How does a binder grip a surface where greasy side chains sit right beside charged ones? It has to cover the hydrocarbon without stranding polar groups that would otherwise pair with water. That is the problem posed by this site on an SCP2 domain-containing protein from an unclassified Nitrospirota bacterium. All structures and binding effects here come from computation, not from experiment.

The target sequence is: MRIAPGSIHNLIFRFILNKTINKNQEVCKRLKEIKGKAFLLEADDIKRSYCFYVDDGSVKVDFDRKRRPDVIMQGDFDTFLRLFLHKEDADSLFFSRRLVIKGDIKTSVFFKNLLEHL

The starting nanobody is: EVQLVESGGGLVQPGGSLRLSCAASGRTDGIYLLGWFRQAPGKGRELVASIDVPGDSTYYPDSVEGRFTISRDNAKRMVYLQMNSLRAEDTAVYYCAALAEGPDGDTKTYWGQGTQVTVSS

Co-folded model of the target and the binder:
């Protein structure tokens, strides 16, 4: 698993975040409500993890992994793809525990609601 | 632990309406998401409505959008599903679900036992 700065997985992750979340003006306005929150996504099936944090009105990849995560989400890689690409409703993923959430659950629910409006 | 009990199912004609109720009990102060699922014979369980608890934001899939309405009464610990313009394909067992904070900070999902809705001419 590669977590070093500049890894291609993190660059692809940044591209996805930019094309989905950061492109959407309404979502970006709502992101200000959780400014400073950090997320760790653990894709256990491929043994990789991805970190991002909420800046002022956007999300940014945490290449250096220096931020302590407020929210940890665990699931298979395909589940995260379905979540971010809006291929399956987030509530079904949460209720079925295909996504398991640890930490700041309120922030997690807030964020998944933003994804449902992409 | 959260307990959920559904009621209000029954037989209804196409085009008719039905209101399902779900009574929540136990440790309900940690609930963050409430929803209704349905399961038709031989099919998987599918989400038909959800509502977040803090903000009352709702979600509906296209198959029920404009026909179903989820609501809640926090004081009575109730969640409701108003189903209008019912069709034969809405026939299913309907389940109430709650997503809540578990003892270790993980989410846990609690399910009711289900209530049958049958739409038949």
């Amino acid at each position: 698993m590669r977590i070093a700065p500049g890894s291609i997985h993190n660059l692809i992750f940044r591209f996805i975040l930019n094309k989905t979340i950061n492109k959407n003006q309404e979502v970006c306005k709502r992101l200000k409500e959780i400014k400073g929150k950090a997320f760790l996504l653990e894709a256990d099936d491929i043994k990789r993890s991805y970190c991002f944090y909420v800046d002022d009105g956007s999300v940014k990849v945490d290449f250096d992994r220096k931020r302590r995560p407020d929210v940890i989400m665990q699931g298979d890689f395909d589940t995260f793809l379905r979540l971010f690409l809006h291929k399956e409703d987030a509530d079904s993923l949460f209720f079925s525990r295909r996504l398991v959430i640890k930490g700041d659950i309120k922030t997690s629910v807030f964020f998944k609601n933003l994804l449902e409006h992409l | 632990e959260v307990q959920l009990v559904e009621s209000g199912g029954g037989l209804v004609q196409p085009g008719g309406s039905l209101r399902l109720s779900c009574a929540a009990s136990g440790r309900t102060d940690g609930i963050y998401l409430l929803g209704w699922f349905r399961q038709a014979p031989g099919k998987g369980r599918e989400l038909v409505a959800s509502i977040d608890v803090p903000g009352d934001s709702t979600y509906y899939p296209d198959s029920v959008e404009g026909r179903f309405t989820i609501s809640r009464d926090n004081a009575k610990r109730m969640v409701y599903l108003q189903m209008n313009s019912l069709r034969a394909e809405d026939t299913a067992v309907y389940y109430c679900a709650a997503l809540a904070e578990g003892p270790d900070g993980d989410t846990k999902t609690y399910w009711g036992q289900g209530t049958q809705v049958t739409v038949s001419s």

Numbering runs sequentially along each chain, not by an antibody scheme, and substitutions always belong to the binder. Binder positions 32 to 35 lie in CDR1, 50 to 59 in CDR2 and 97 to 109 in CDR3. The starting nanobody, our first working design, faces helical target residues including D91, F95, I105 and N113, plus a strand carrying I101.

What does Y32F/A97D/E101D/T107I do? Binder Y32 touches target I105 and K106, A97 touches target F95, and E101 touches target I105, while T107 hydrogen-bonds to target R97 and I101. Predicted affinity falls sharply, and no reliable binding geometry emerges. Pressing a charged aspartate against F95 is one plausible cause.

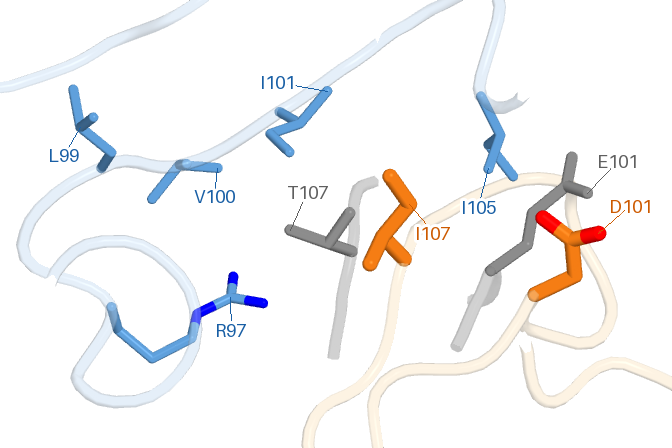
T107I and E101D near target R97, I101 and I105, with old side chains gray, new ones orange and target residues blue. Throughout, dashed lines are the polar contacts of just the one model drawn; some don't hold up in repeat predictions, and the text doesn't count them.

How does S57T/E101V/T107Q/K108E fare? Besides changing binder E101 and T107, it replaces S57 and K108, which graze target N113 and R97 respectively. Predicted binding is greatly improved, and this becomes the working design. T57 rests on target N113, Q107 hydrogen-bonds to target R97 and I101, and binder Y59 gains a hydrogen bond to target D89. Replacing a positive charge near R97 with a negative one may help, though no substitution is isolated.

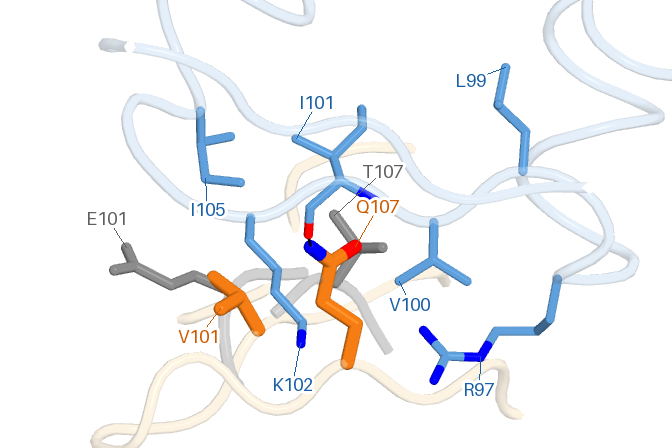
T107Q and E101V beside target R97, I101, K102 and I105.

What about G55D/L99V? Binder G55 has no lasting target contact, while L99 lies against target F94 and F95. The modelled interface deteriorates. D55 finds no steady partner, and V99 keeps F95 but loses F94, suggesting that the shorter side chain leaves a gap here.

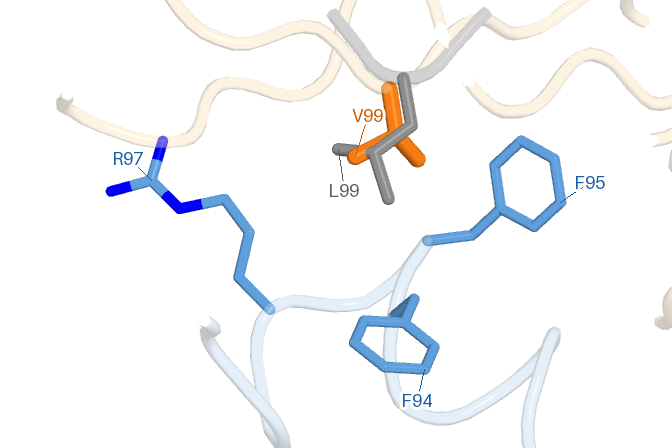
L99V beside target F94, F95 and R97.

What follows from L33M/A97Y/T109L? Binder L33, A97 and T109 all touch target F95. L33 also reaches target D91 and K112, and T109 hydrogen-bonds to the F95 backbone. This candidate is expected to be a much weaker binder, with no dependable placement. Tyrosine may crowd F95, and a leucine side chain cannot make threonine's hydrogen bond.

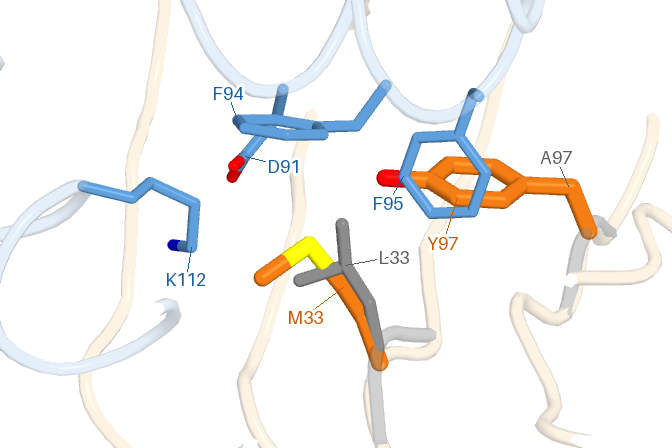
L33M and A97Y, laid onto the earlier pose, near target D91, F94, F95 and K112.

How does Y32S/A97Y compare? Binder Y32 now lies on target I105 and V109, and A97 on target F95. The pair is predicted to be very damaging, leaving the complex uncertain. Serine probably uncovers the aliphatic patch, and the large ring at binder position 97 is again a suspect.

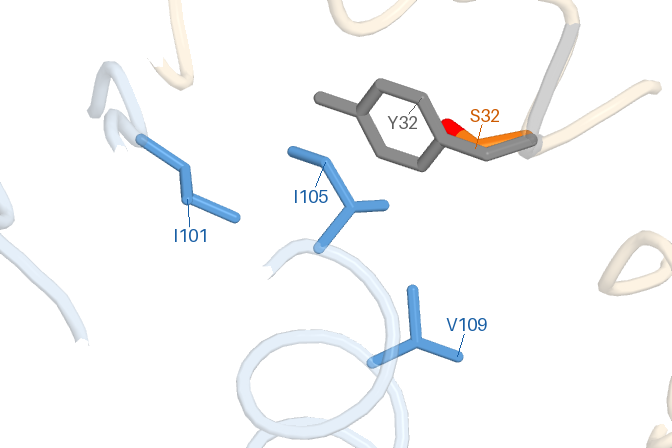
Y32S, laid onto the earlier pose, near target I101, I105 and V109.

What happens with L33H/G35I? Binder L33 spans target D91, F95 and K112, while G35 just brushes F95. Predicted binding is greatly reduced, and the model settles on no clear arrangement. Histidine adds polarity beside the aromatic ring, and isoleucine may fill space that the ring needs.

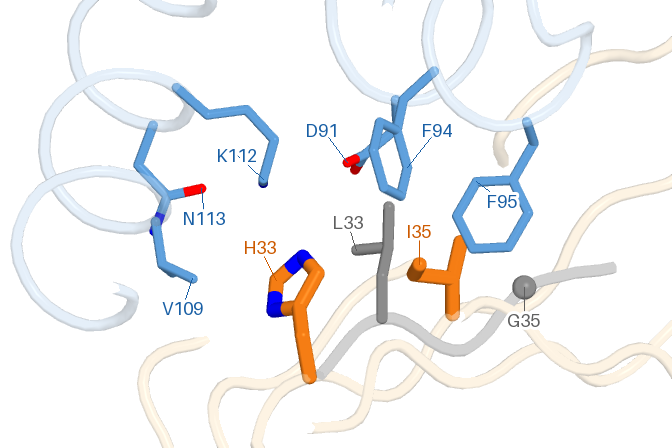
L33H and G35I near target D91, F94, F95 and K112.

Where does G35L/A97G/E108H/T109P lead? Binder G35, A97 and T109 border target F95, and E108 lightly touches target R97. Predicted affinity falls steeply, with no trustworthy pose to inspect. Proline removes threonine's hydroxyl and backbone NH, while leucine could obstruct F95.

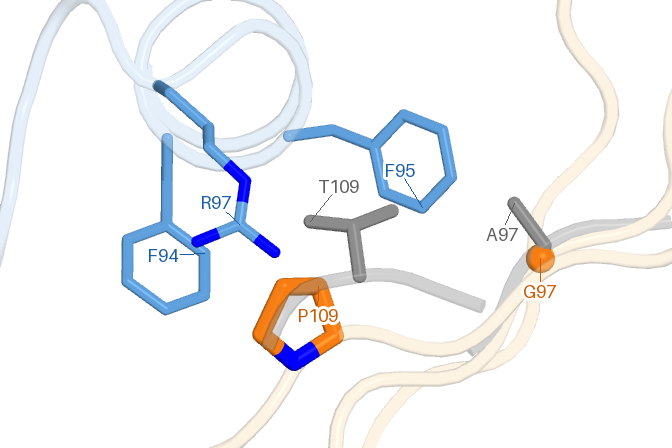
T109P and A97G beside target F94, F95 and R97.

And Y32R/L99Y/T109S? Binder Y32 covers target I105 and V109, L99 meets target F94 and F95, and T109 bonds to the F95 backbone. The modelled interface deteriorates badly and cannot be placed reliably. Serine retains a hydroxyl, so the charge or bulk of the other substitutions seems the likelier trouble.

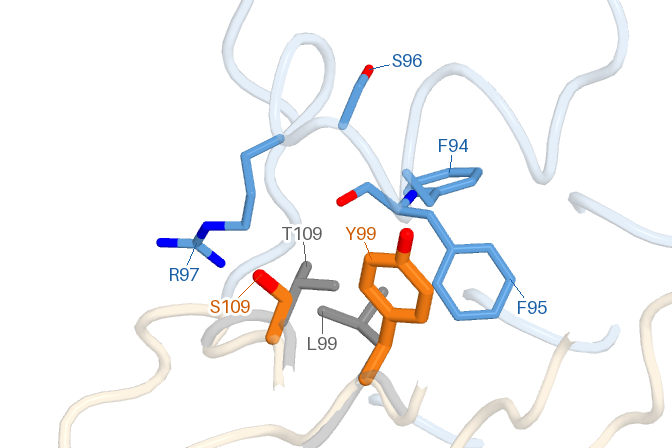
L99Y and T109S, laid onto the earlier pose, near target F94, F95 and R97.

What comes of G35I/D52Y/Y59R? Binder G35 borders target F95, while D52 and Y59 hydrogen-bond to target N113 and D89 respectively. A far weaker binder is expected, again without a convincing complex. Arginine might in principle pair with D89, but bulk at binder positions 35 and 52 could prevent a close approach.

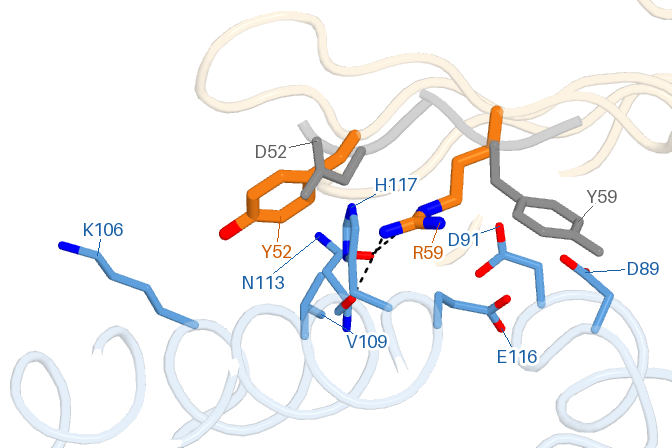
Y59R and D52Y near target D89, D91, N113 and E116.

What is the effect of L33A/Q107D? Binder L33 touches target D91, F95 and K112, and Q107 bonds to target R97 and the I101 backbone. Predicted binding is strongly reduced as the nanobody shifts. A33 retains only F95, D107 loses the R97 bond, and binder framework residue L47 leaves F95. Both shorter side chains may simply lack the reach.

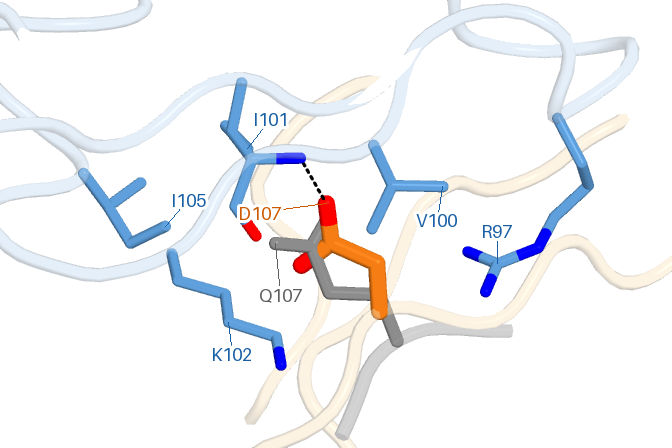
Q107D beside target R97, V100, I101 and K102.

How about Y32Q/S50Y/L99F/V101S? Binder Y32 and V101 meet target I105, S50 hydrogen-bonds to target D91, and L99 touches target F94 and F95. These changes are predicted to be highly damaging. The nanobody docks differently, with Y50 on target K106 and F99 on target I105 and V109. The added rings probably do not fit the original arrangement.

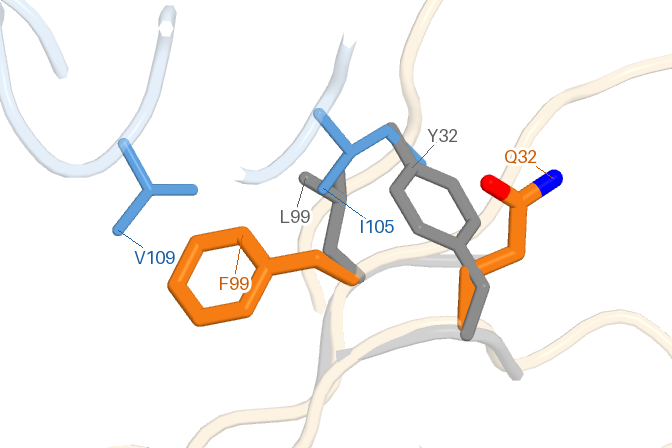
L99F and Y32Q near target I105 and V109, with the old binder laid onto the new pose.

What does L33I/S50W/T57L/T109A bring? Binder L33 and S50 contact target D91, T57 rests on target N113, and T109 bonds to target F95. Predicted affinity falls a long way. The nanobody moves to another surface, with W50 against target I12, F15, F77 and L81, and A109 bonding to the backbone of target I3. Trading polar groups for hydrophobic ones may remove what specifies the original site.

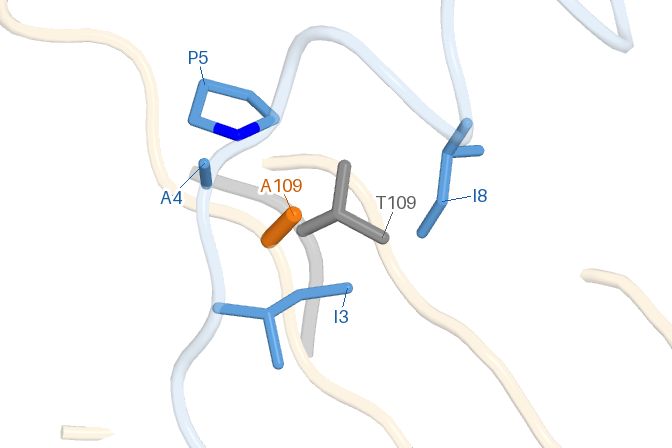
T109A near target I3, A4, P5 and I8, with the old binder laid onto the new pose.

How does D52E/T109N perform? Binder D52 touches target V109 and bonds to N113, while T109 touches target F95 and R97. The pair is predicted to be damaging. E52 forms a salt bridge with target K112, and N109 adds hydrogen bonds to target F94 and R97. Those gains apparently do not repay the lost N113 contacts and the lost packing on F95.

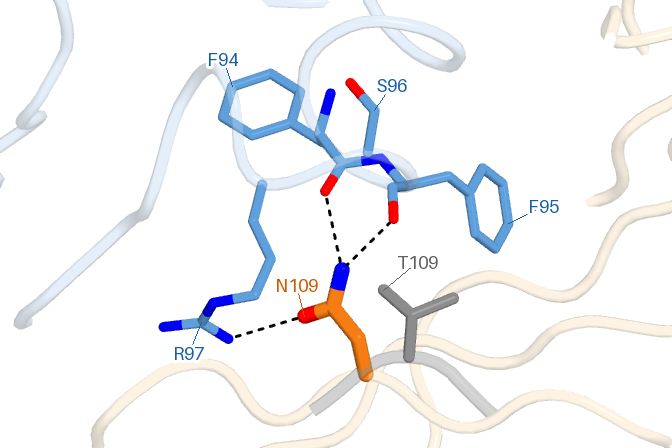
T109N beside target F94, F95, S96 and R97.

What happens with Y32F/L99V? Binder Y32 sits on target I105 and V109, and L99 on target F94 and F95. The modelled interface improves, making this the working design. F32 reaches target F94 and I101 as well, V99 holds both phenylalanines, and binder L33 gains F94. Each substitution appeared earlier in a losing candidate, so context matters: a ring without its hydroxyl may settle deeper beside the smaller valine.

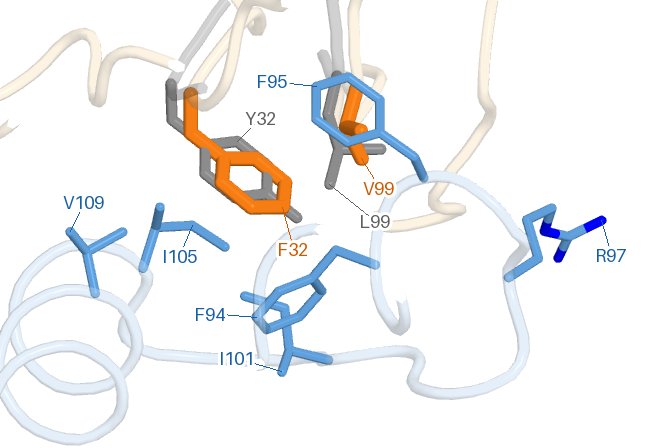
Y32F and L99V among target F94, F95, I101, I105 and V109.

What about L34I/D52S/G55D? Binder L34 grazes target F95, and G55 has no steady partner. D52 pairs with target K112 and N113 but also lies near the like-charged target D91. The combination is predicted to be advantageous and becomes the working design. S52 hydrogen-bonds to K112 and N113, D55 and T57 also bond to N113, and I34 still only grazes F95. Moving the negative charge from position 52 to 55 plausibly eases repulsion from D91.

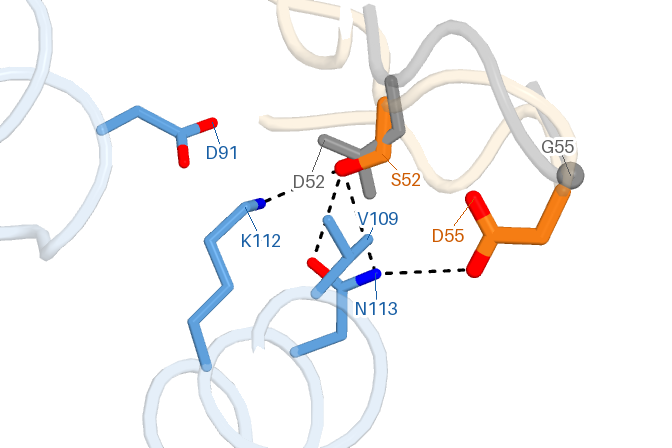
D52S and G55D near target D91, V109, K112 and N113.

Where does I34L/V99R/Q107D take the design? Binder I34 skims target F95, V99 lies on target F94 and F95, and Q107 bonds to the backbone of target L99 and I101. Predicted binding is sharply reduced, with no well-defined complex. Arginine probably suits the aromatic patch poorly, and aspartate may fall short of glutamine's partners.

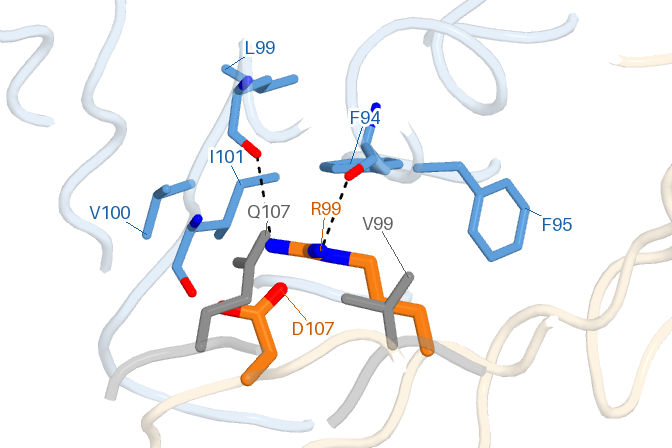
Q107D and V99R near target F94, F95, L99, V100 and I101.

How does F32Y/I34L/D55N/T57N fare? Binder F32 covers target F94, I101, I105 and V109, I34 skims target F95, and D55 and T57 bond to target N113. The modelled interface deteriorates substantially. Y32 loses F94 and I101, and neither asparagine keeps the hydrogen bond to N113. Both hydrophobic and polar losses probably contribute.

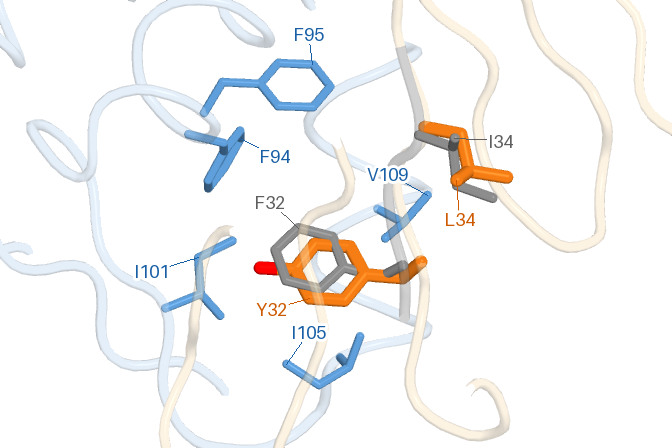
F32Y and I34L near target F94, F95, I101, I105 and V109.

The best design overall combines S57T/E101V/T107Q/K108E, Y32F/L99V and L34I/D52S/G55D. It has a confidently modelled interface and is expected to be a much stronger binder than the start.

Its sequence is: EVQLVESGGGLVQPGGSLRLSCAASGRTDGIFLIGWFRQAPGKGRELVASISVPDDTTYYPDSVEGRFTISRDNAKRMVYLQMNSLRAEDTAVYYCAAVAVGPDGDQETYWGQGTQVTVSS

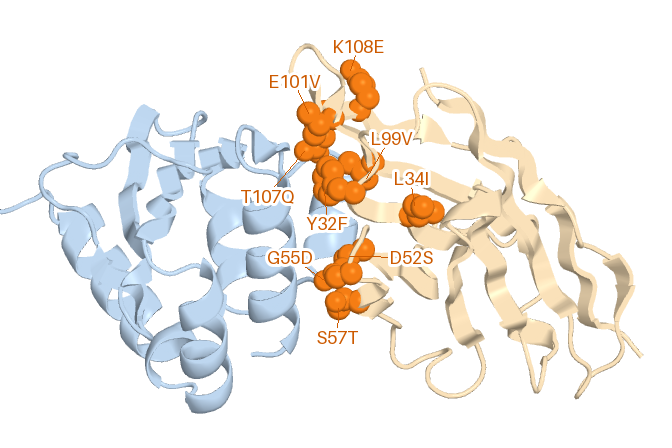
The whole final complex, with the target pale blue, the binder pale orange and side chains that differ from the start as orange spheres.

The predictions favor a snug hydrophobic enclosure for target F95, built from binder L33, F37, L47, A97 and V99. They also favor phenylalanine at binder position 32, spanning target F94, I101, I105 and V109.

Around that core, the predictions prefer well-placed polar groups. Binder S50 bonds to target D91, while S52, D55 and T57 converge on target N113. Binder Q107 reaches the backbone of the target strand, E108 forms a salt bridge with target R97, and T109 bonds to the target F95 backbone.

Because substitutions came in groups, the cautions are inferences. The predictions favor keeping bulk away from binder positions 35, 50 and 97, keeping charged or strongly polar side chains out of positions 32, 33 and 99, and avoiding an acid close to target D91.